The target was a transcriptional repressor from the Terrabacteria group, or possibly one domain of it: MPRPSPVRDRVRDLVLSGSLHAWTIEELLARVRKDVATADYSTVFRAVSYLEEKSLIRRVDLGDGRGRYETADRHHDHVQCERCGRISESGTRCLLENAADKVSKATGYKILSHHLVFTGLCPECAVAG

The starting design was a minibinder of 63 residues: SDMDRMVGIYRAKLEEYARTNNIETVRLLRVVRRSEHDYTIYFMFRYVSGRLQLVRLFLTARR

Predicted starting complex, target first:
């Protein structure tokens, strides 16, 4: 098992708190550095890899070519702000329940992942007008 | 085709959602194959109010 470290502890706290949505390693690093200024990319990357290996987080593909992750125990659809482009969660349950199984039974396709992104305004852009 | 059936299954899920959310229609706009296994499927929700909302479905699917 990996040794405890301030960076790994902070990464775990941040990603499991639910405050980050479909985040990248770069976004996480910026957040970790607020508390551990010397944190570097490779240490954060290894901490993320450990959490992924333990199935506590999973990869998310939103079609933007960015390597993104979210907590494994939440299934929420996403909202992309039409003004700033920021991704947030819709707050609703996943409405694609059982779709992958239906596709497998009805076609030759196997669904490896699926995600919905609704267009809307994030709270920050909605308030700023 | 199998692709049409796959897309249709996802459209049906969106139509199920629409019935309880003041959405009159779910229109399929287009299917874009981004790579060998990656698709983006564009839908438009038309609300009873007349408001329109773009919805994108990102799929990774293997035959």
């Amino acid at each position: 098992m990996p040794r405890p470290s301030p960076v790994r502890d902070r990464v775990r706290d941040l990603v499991l708190s639910g405050s980050l949505h479909a985040w990248t390693i770069e976004e996480l690093l910026a957040r970790v550095r607020k508390d551990v200024a010397t944190a570097d990319y490779s240490t954060v990357f290894r901490a993320v890899s450990y959490l992924e290996e333990k199935s506590l987080i999973r990869r998310v593909d939103l079609g933007d070519g960015r390597g993104r992750y979210e907590t494994a125990d939440r299934h929420h659809d996403h909202v992309q702000c039409e003004r700033c482009g920021r991704i947030s969660e819709s707050g609703t349950r996943c409405l694609l329940e059982n779709a992958a199984d239906k596709v497998s039974k009805a076609t030759g396709y196997k669904i490896l992942s699926h995600h919905l992104v609704f267009t809307g305004l994030c709270p920050e852009c909605a308030v700023a007008g | 085709s199998d692709m049409d059936r796959m897309v249709g299954i996802y459209r049906a899920k969106l139509e199920e959602y629409a019935r309880t959310n003041n959405i009159e229609t779910v229109r399929l706009l287009r299917v874009v194959r981004r790579s060998e296994h990656d698709y983006t499927i564009y839908f438009m929700f038309r609300y009873v109010s007349g408001r329109l909302q773009l919805v994108r479905l990102f799929l990774t699917a293997r035959r």

The site combined a target strand, running from K110 to T119, with a neighboring helix and nearby loops. The binder's third strand paired with that strand through backbone hydrogen bonds, while its first helix lay across the target's L96, A99, V103 and Y109. All structures and outcomes here were computed rather than measured, with each change judged by how a predictive model rated the interface. Every step made swaps in the parent sequence, the best binder up to that point.

The first step swapped K to H at position 13, R to N at position 34 and Q to D at position 53, and the ranking stayed level. In the binder's helix, H13 gave up a hydrogen bond to the backbone of target E97 but removed a positive charge near target K102. On the strands, N34 lost a salt bridge to target D61, and D53 only grazed target F118. These contacts were perhaps dispensable, or their loss offset. The parent sequence was kept.

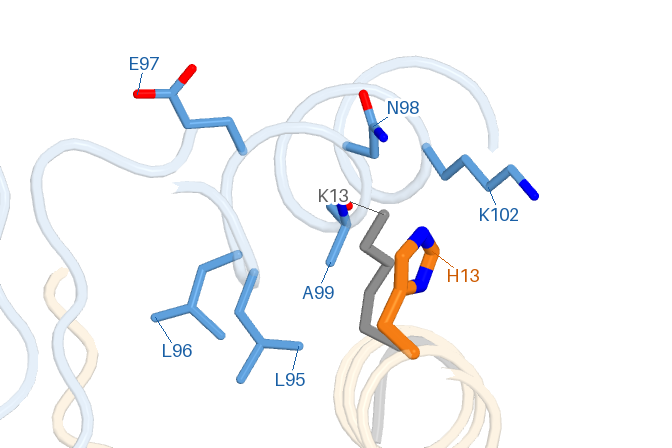
K to H at position 13 near target E97, A99 and K102, with the old side chain gray, the new one orange and target residues blue. Here and below, any dashes link polar atoms that lie close in one sampled model; the text follows the consensus of the predictions, so the two can differ.

Next came D to P at position 2, M to I at position 6 and R to K at position 62, which together ranked about the same. At the start of the binder's helix, P2 and I6 still touched target Y109 but let go of target T107, G108 and I111. K62 preserved the backbone pairing with target K110. None of these swaps was carried forward.

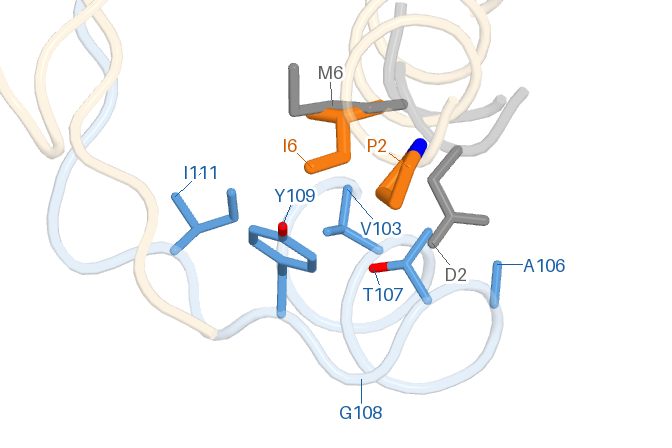
M to I at position 6 and D to P at position 2, beside target V103, Y109 and I111.

Swapping R to T at position 34, in the binder's first strand, made no real difference and was dropped. Threonine, short and uncharged, could not replace the salt bridge to target D61, so that bridge apparently contributed little.

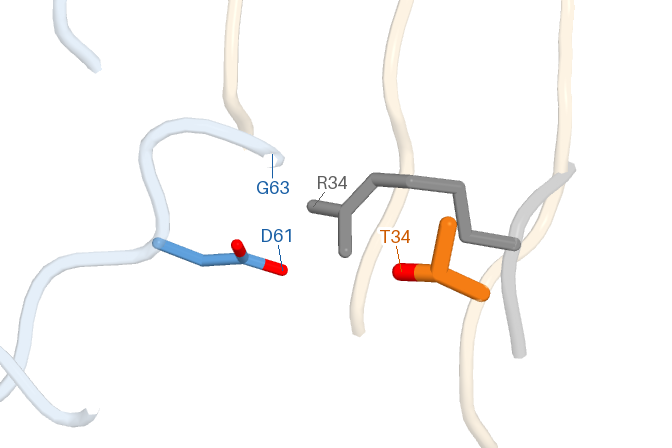
R to T at position 34, with target D61 and G63.

A to P at position 61 also tied with the parent sequence, which stayed in place. Like alanine, proline rested against target Y109. Proline often disrupts strands because it lacks a backbone NH, but this spot near the strand's end seemed to tolerate it.

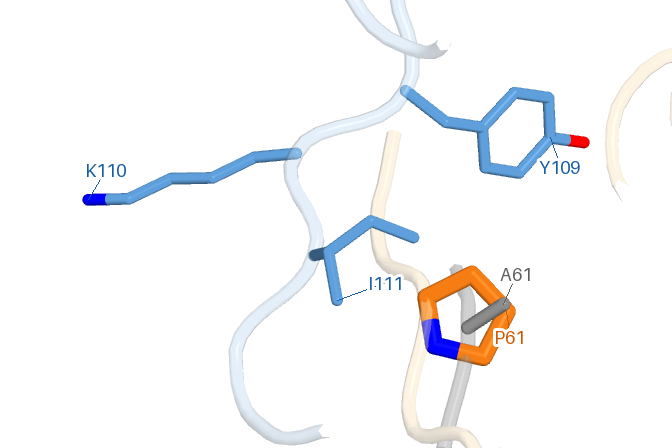
A to P at position 61, beside target Y109, K110 and I111.

With R to A at position 62, the rank again held steady, and the swap was set aside. Alanine removed a positive charge near target K110 and kept the backbone hydrogen bond to it. The main chain probably did the useful work here.

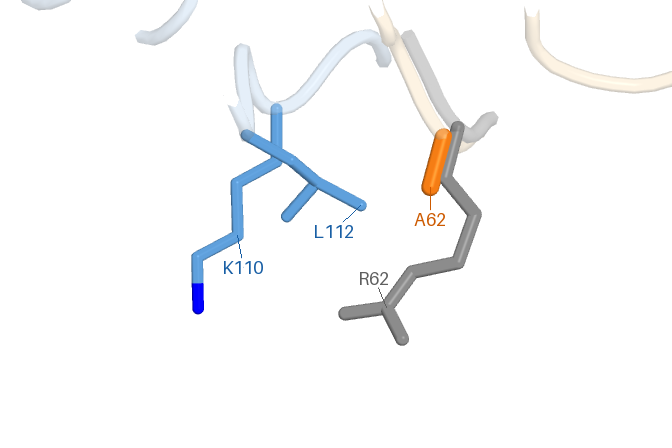
R to A at position 62, with target K110 and L112.

The swap of F to I at position 58, midway along the binder's pairing strand, ranked higher. Phenylalanine had touched target L62, G63 and V117; isoleucine sat against target D61 and L62 and retained the backbone bond to target H115. Nearby, binder R56 gained a hydrogen bond to the backbone of target L62, and binder V55 reached target L116. A compact, branched side chain that favors strands may have let the target loop settle closer. This became the parent sequence.

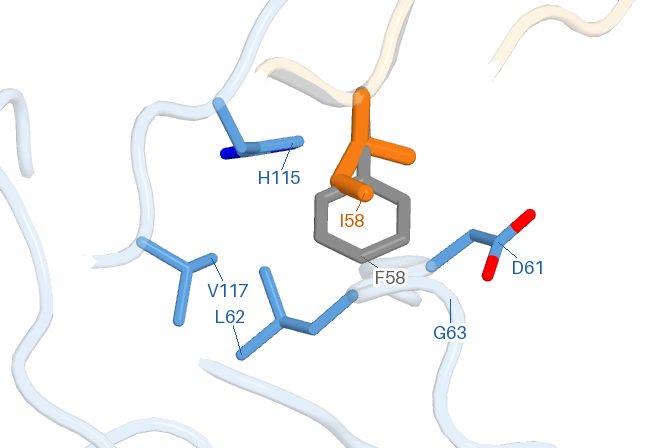
F to I at position 58, among target D61, L62, H115 and V117.

Combining V to K at position 55, R to I at position 56 and I to S at position 58 ranked far lower and was discarded. No reliable bound arrangement was predicted, so there were no new contacts to inspect. The old V55 and I58 had supplied nonpolar packing, while R56 had hydrogen bonded to target Q80 and L62. Changing all three plausibly undermined the strand, though no single swap could be blamed.

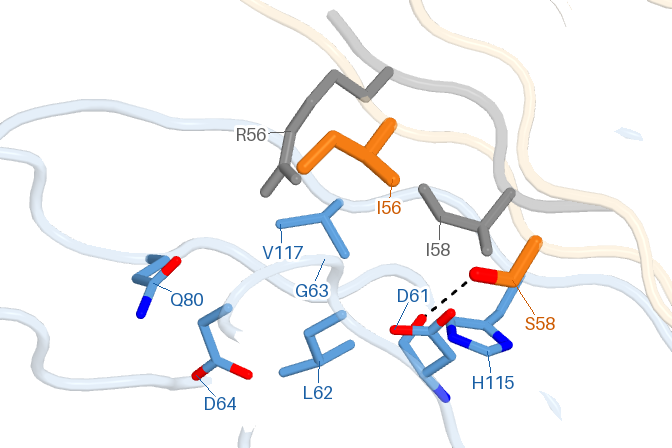
R to I at position 56 and I to S at position 58, with target L62, Q80 and V117.

The next step made Y to G at position 10, L to V at position 54 and R to I at position 56. It fell far below the parent sequence, with the binder's placement again uncertain, and was dropped. Binder Y10 had covered target L96, A99, V103 and H114, which glycine cannot do, and glycine also destabilizes helices. Binder L54 had paired with target T119. Losing R56 was common to both collapses, which made it a suspect without proving the case.

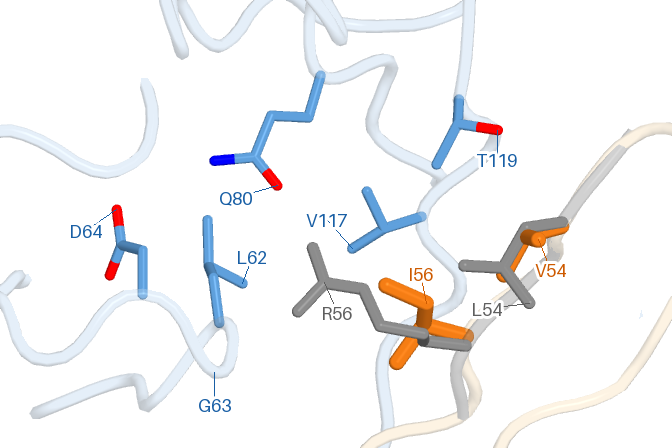
R to I at position 56 and L to V at position 54, near target Q80, V117 and T119.

L to K at position 57 left the ranking unchanged and was not adopted. Lysine's long carbon chain kept leucine's contact with target L116 and reached target L96. It also hydrogen bonded to target H114, but binder Y10 lost its own bond to that residue, suggesting an even trade.

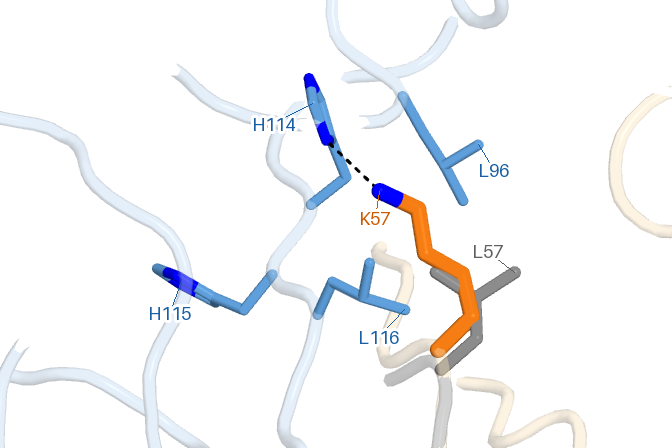
L to K at position 57, beside target L96, H114 and L116.

Farther along the strand, L to S at position 59 ranked on a par with the parent sequence, which was retained. Leucine had leaned on target H114, whereas the small, polar serine hardly reached it. New packing by binder L57 and I58 may have compensated.

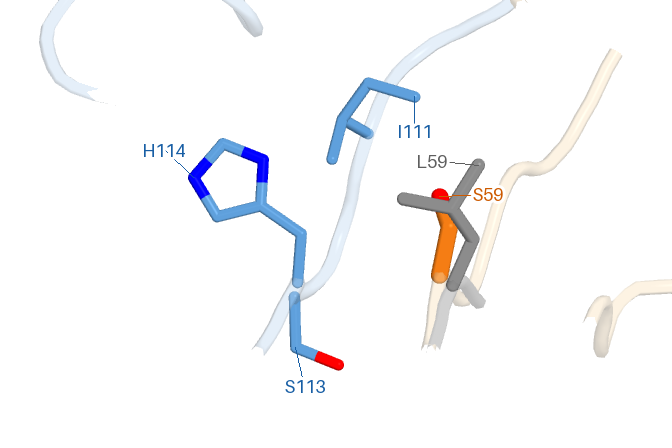
L to S at position 59, with target I111, S113 and H114.

K to L at position 13, V to N at position 55 and I to L at position 58 together produced no shift in rank and were left behind. Binder L13 touched target A99, and N55 stayed against target F118 while hydrogen bonding to the backbone of target T119. L58 held on to target L62 and H115. In this company, at least, another aliphatic residue was acceptable at 58 and a polar one at 55.

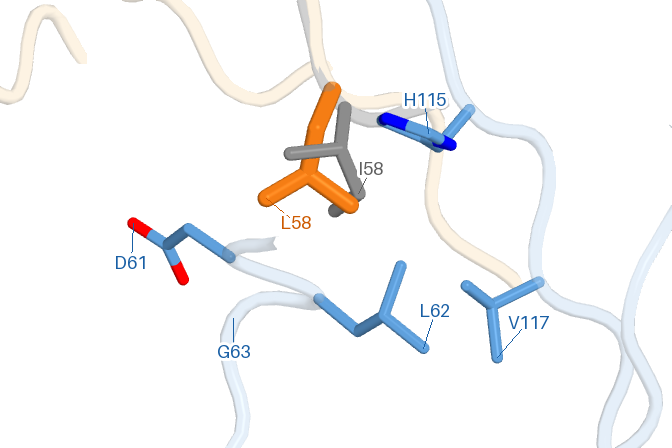
I to L at position 58, near target L62 and H115.

Swapping T to V at position 60 was neutral, so threonine stayed. Valine has a similar shape but no hydroxyl, and it lost the side-chain hydrogen bond to target S113. Backbone pairing with target L112 and S113 survived and presumably mattered more.

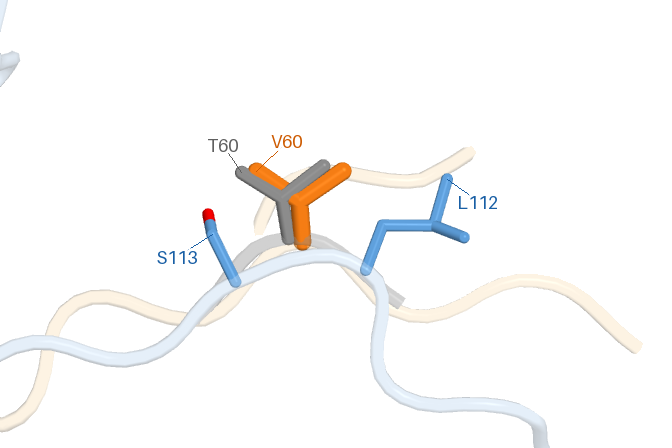
T to V at position 60, against target L112 and S113.

A step with Y to R at position 17, R to K at position 56 and I to R at position 58 ranked lower and was not kept. Binder R17 formed a salt bridge with target E97, though close to the like charge of target R93, and binder R58 formed one with target D61. Meanwhile, K56 lost arginine's hydrogen bonds to target Q80 and L62, and position 58 no longer packed against L62. The new charge pairs apparently could not make up for the accompanying changes.

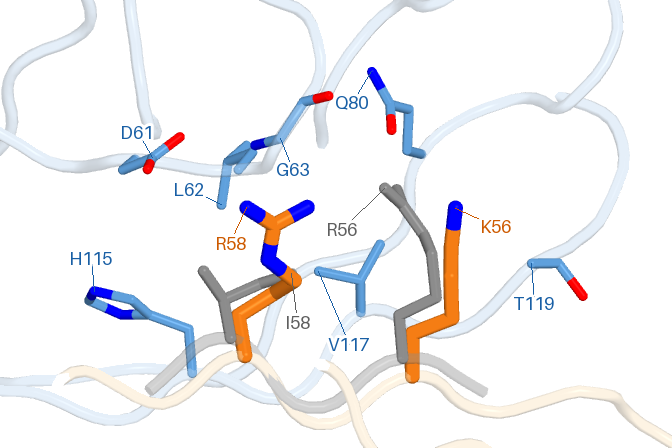
I to R at position 58 and R to K at position 56, with target D61, L62 and Q80.

Back in the helix, M to F at position 6 ranked much like the parent sequence and went no further. The ring kept methionine's contacts with target V103 and Y109 but missed target I111, and binder M3 and Y39 lost touch with Y109. Extra bulk offered no evident benefit.

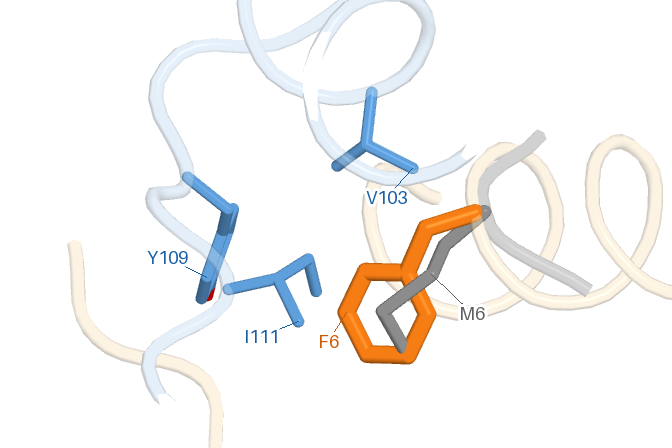
M to F at position 6, beside target V103, Y109 and I111.

V to L at position 55 lifted the design higher and entered the parent sequence. Valine had touched target L116 and F118, while leucine in this model touched only F118. The longer nonpolar side chain might have fitted that ring better, but the contacts did not explain the gain.

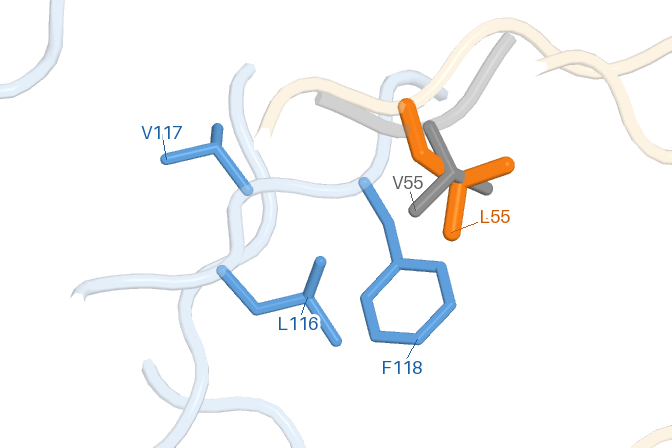
V to L at position 55, with target L116, V117 and F118.

Then came Y to M at position 10, K to R at position 13 and A to L at position 61, a combination that ranked higher. Flexible M10 gave up tyrosine's contacts with target V103 and H114 and nestled against target L96, A99 and A100. Lysine had hydrogen bonded to target E97 and N98, near the positive K102; R13 instead bonded to the backbone of target L95 and lay along L95, L96 and A99. Binder L61 added target I111 to its contact with Y109. Better coverage of nonpolar surface was a plausible cause, and all three swaps were carried forward.

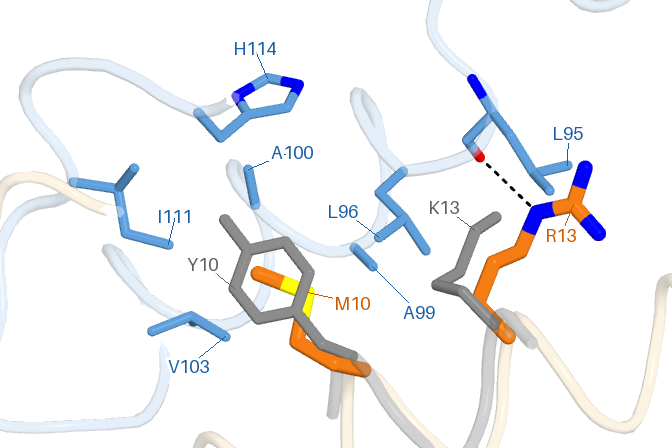
Y to M at position 10 and K to R at position 13, near target L95, L96, A99 and A100.

From there, L to N at position 61 caused no appreciable change, and leucine remained. Asparagine still met target Y109 but lost target I111. That suggested the preceding gain owed more to positions 10 and 13, whose effects were never separated.

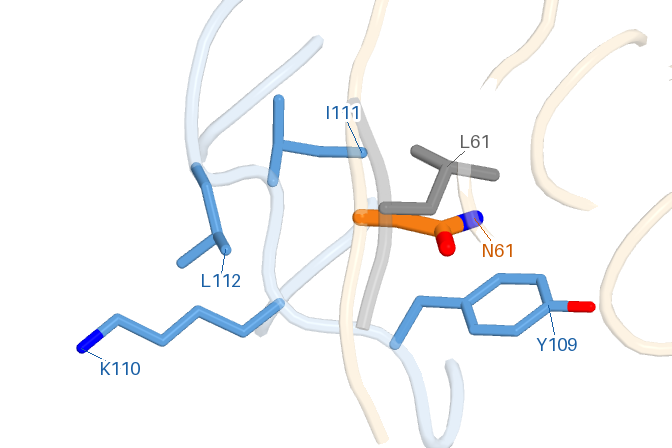
L to N at position 61, beside target Y109 and I111.

Reverting I to F at position 58 sent the design lower, so isoleucine stayed. The ring returned to target G63 and V117, and binder R56 lost its hydrogen bond to target L62 and its packing against V117. This supported the idea that position 58 worked partly through R56. The salt bridge from binder R34 to target D61 reappeared without rescuing the rank.

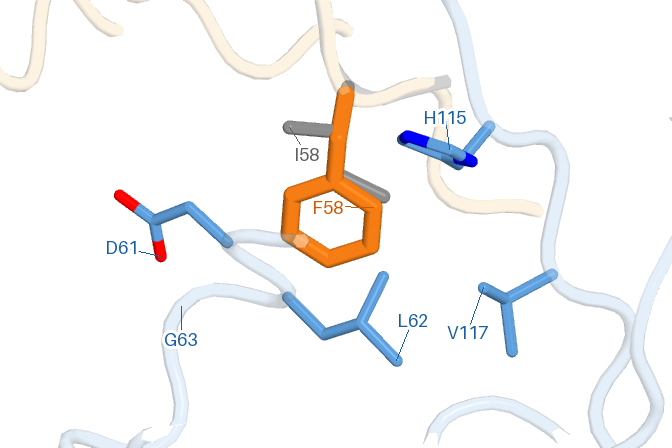
I to F at position 58, among target L62, G63 and V117.

L to R at position 14, F to L at position 45 and I to F at position 58 together ranked far lower, yielded no dependable complex and were rejected. Binder L14 had touched the nonpolar target L96, and binder F45 had met target F118. Since F58 alone had cost less, the added charge at 14, the missing ring at 45, or both probably deepened the fall.

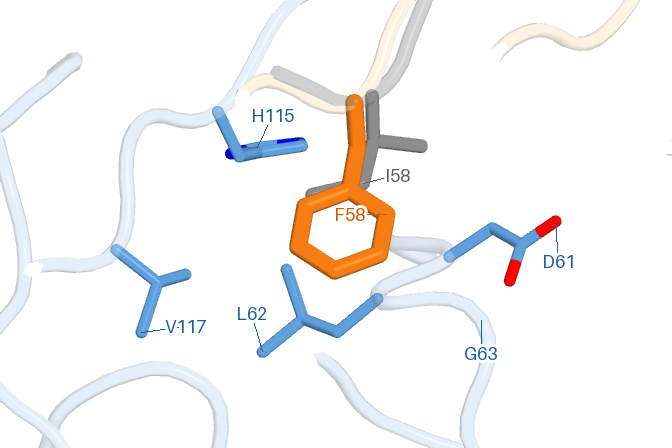
I to F at position 58, with target D61, L62 and H115.

The best design overall carried M10, R13, L55, I58 and L61, and it ranked far higher than the start, with a confidently predicted interface: SDMDRMVGIMRARLEEYARTNNIETVRLLRVVRRSEHDYTIYFMFRYVSGRLQLLRLILTLRR

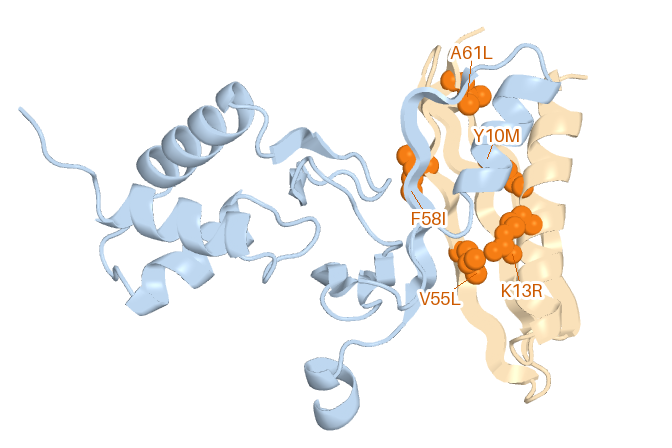
The whole final complex, with the target pale blue, the binder pale orange and side chains that differ from the start as orange spheres.

For this target, the predictions favor a binder strand, from position 54 to 62, whose backbone pairs with the target's K110 to T119. The clearest side-chain preferences are isoleucine over phenylalanine at 58, beside target L62, and leucine over valine at 55, against target F118. Arginine at 56, reaching target Q80 and L62, looks worth keeping, although it was only replaced alongside other swaps. On the helix, the favored pattern is nonpolar packing around target L96 and A99 from M10 and L14, with R13 bonding to the backbone of target L95. Binder positions 6, 34, 57 and 59 to 62 tolerated the single swaps tried. The predictions argue against an aromatic ring at 58, against stripping several packing side chains at once, and against trading that packing for salt bridges.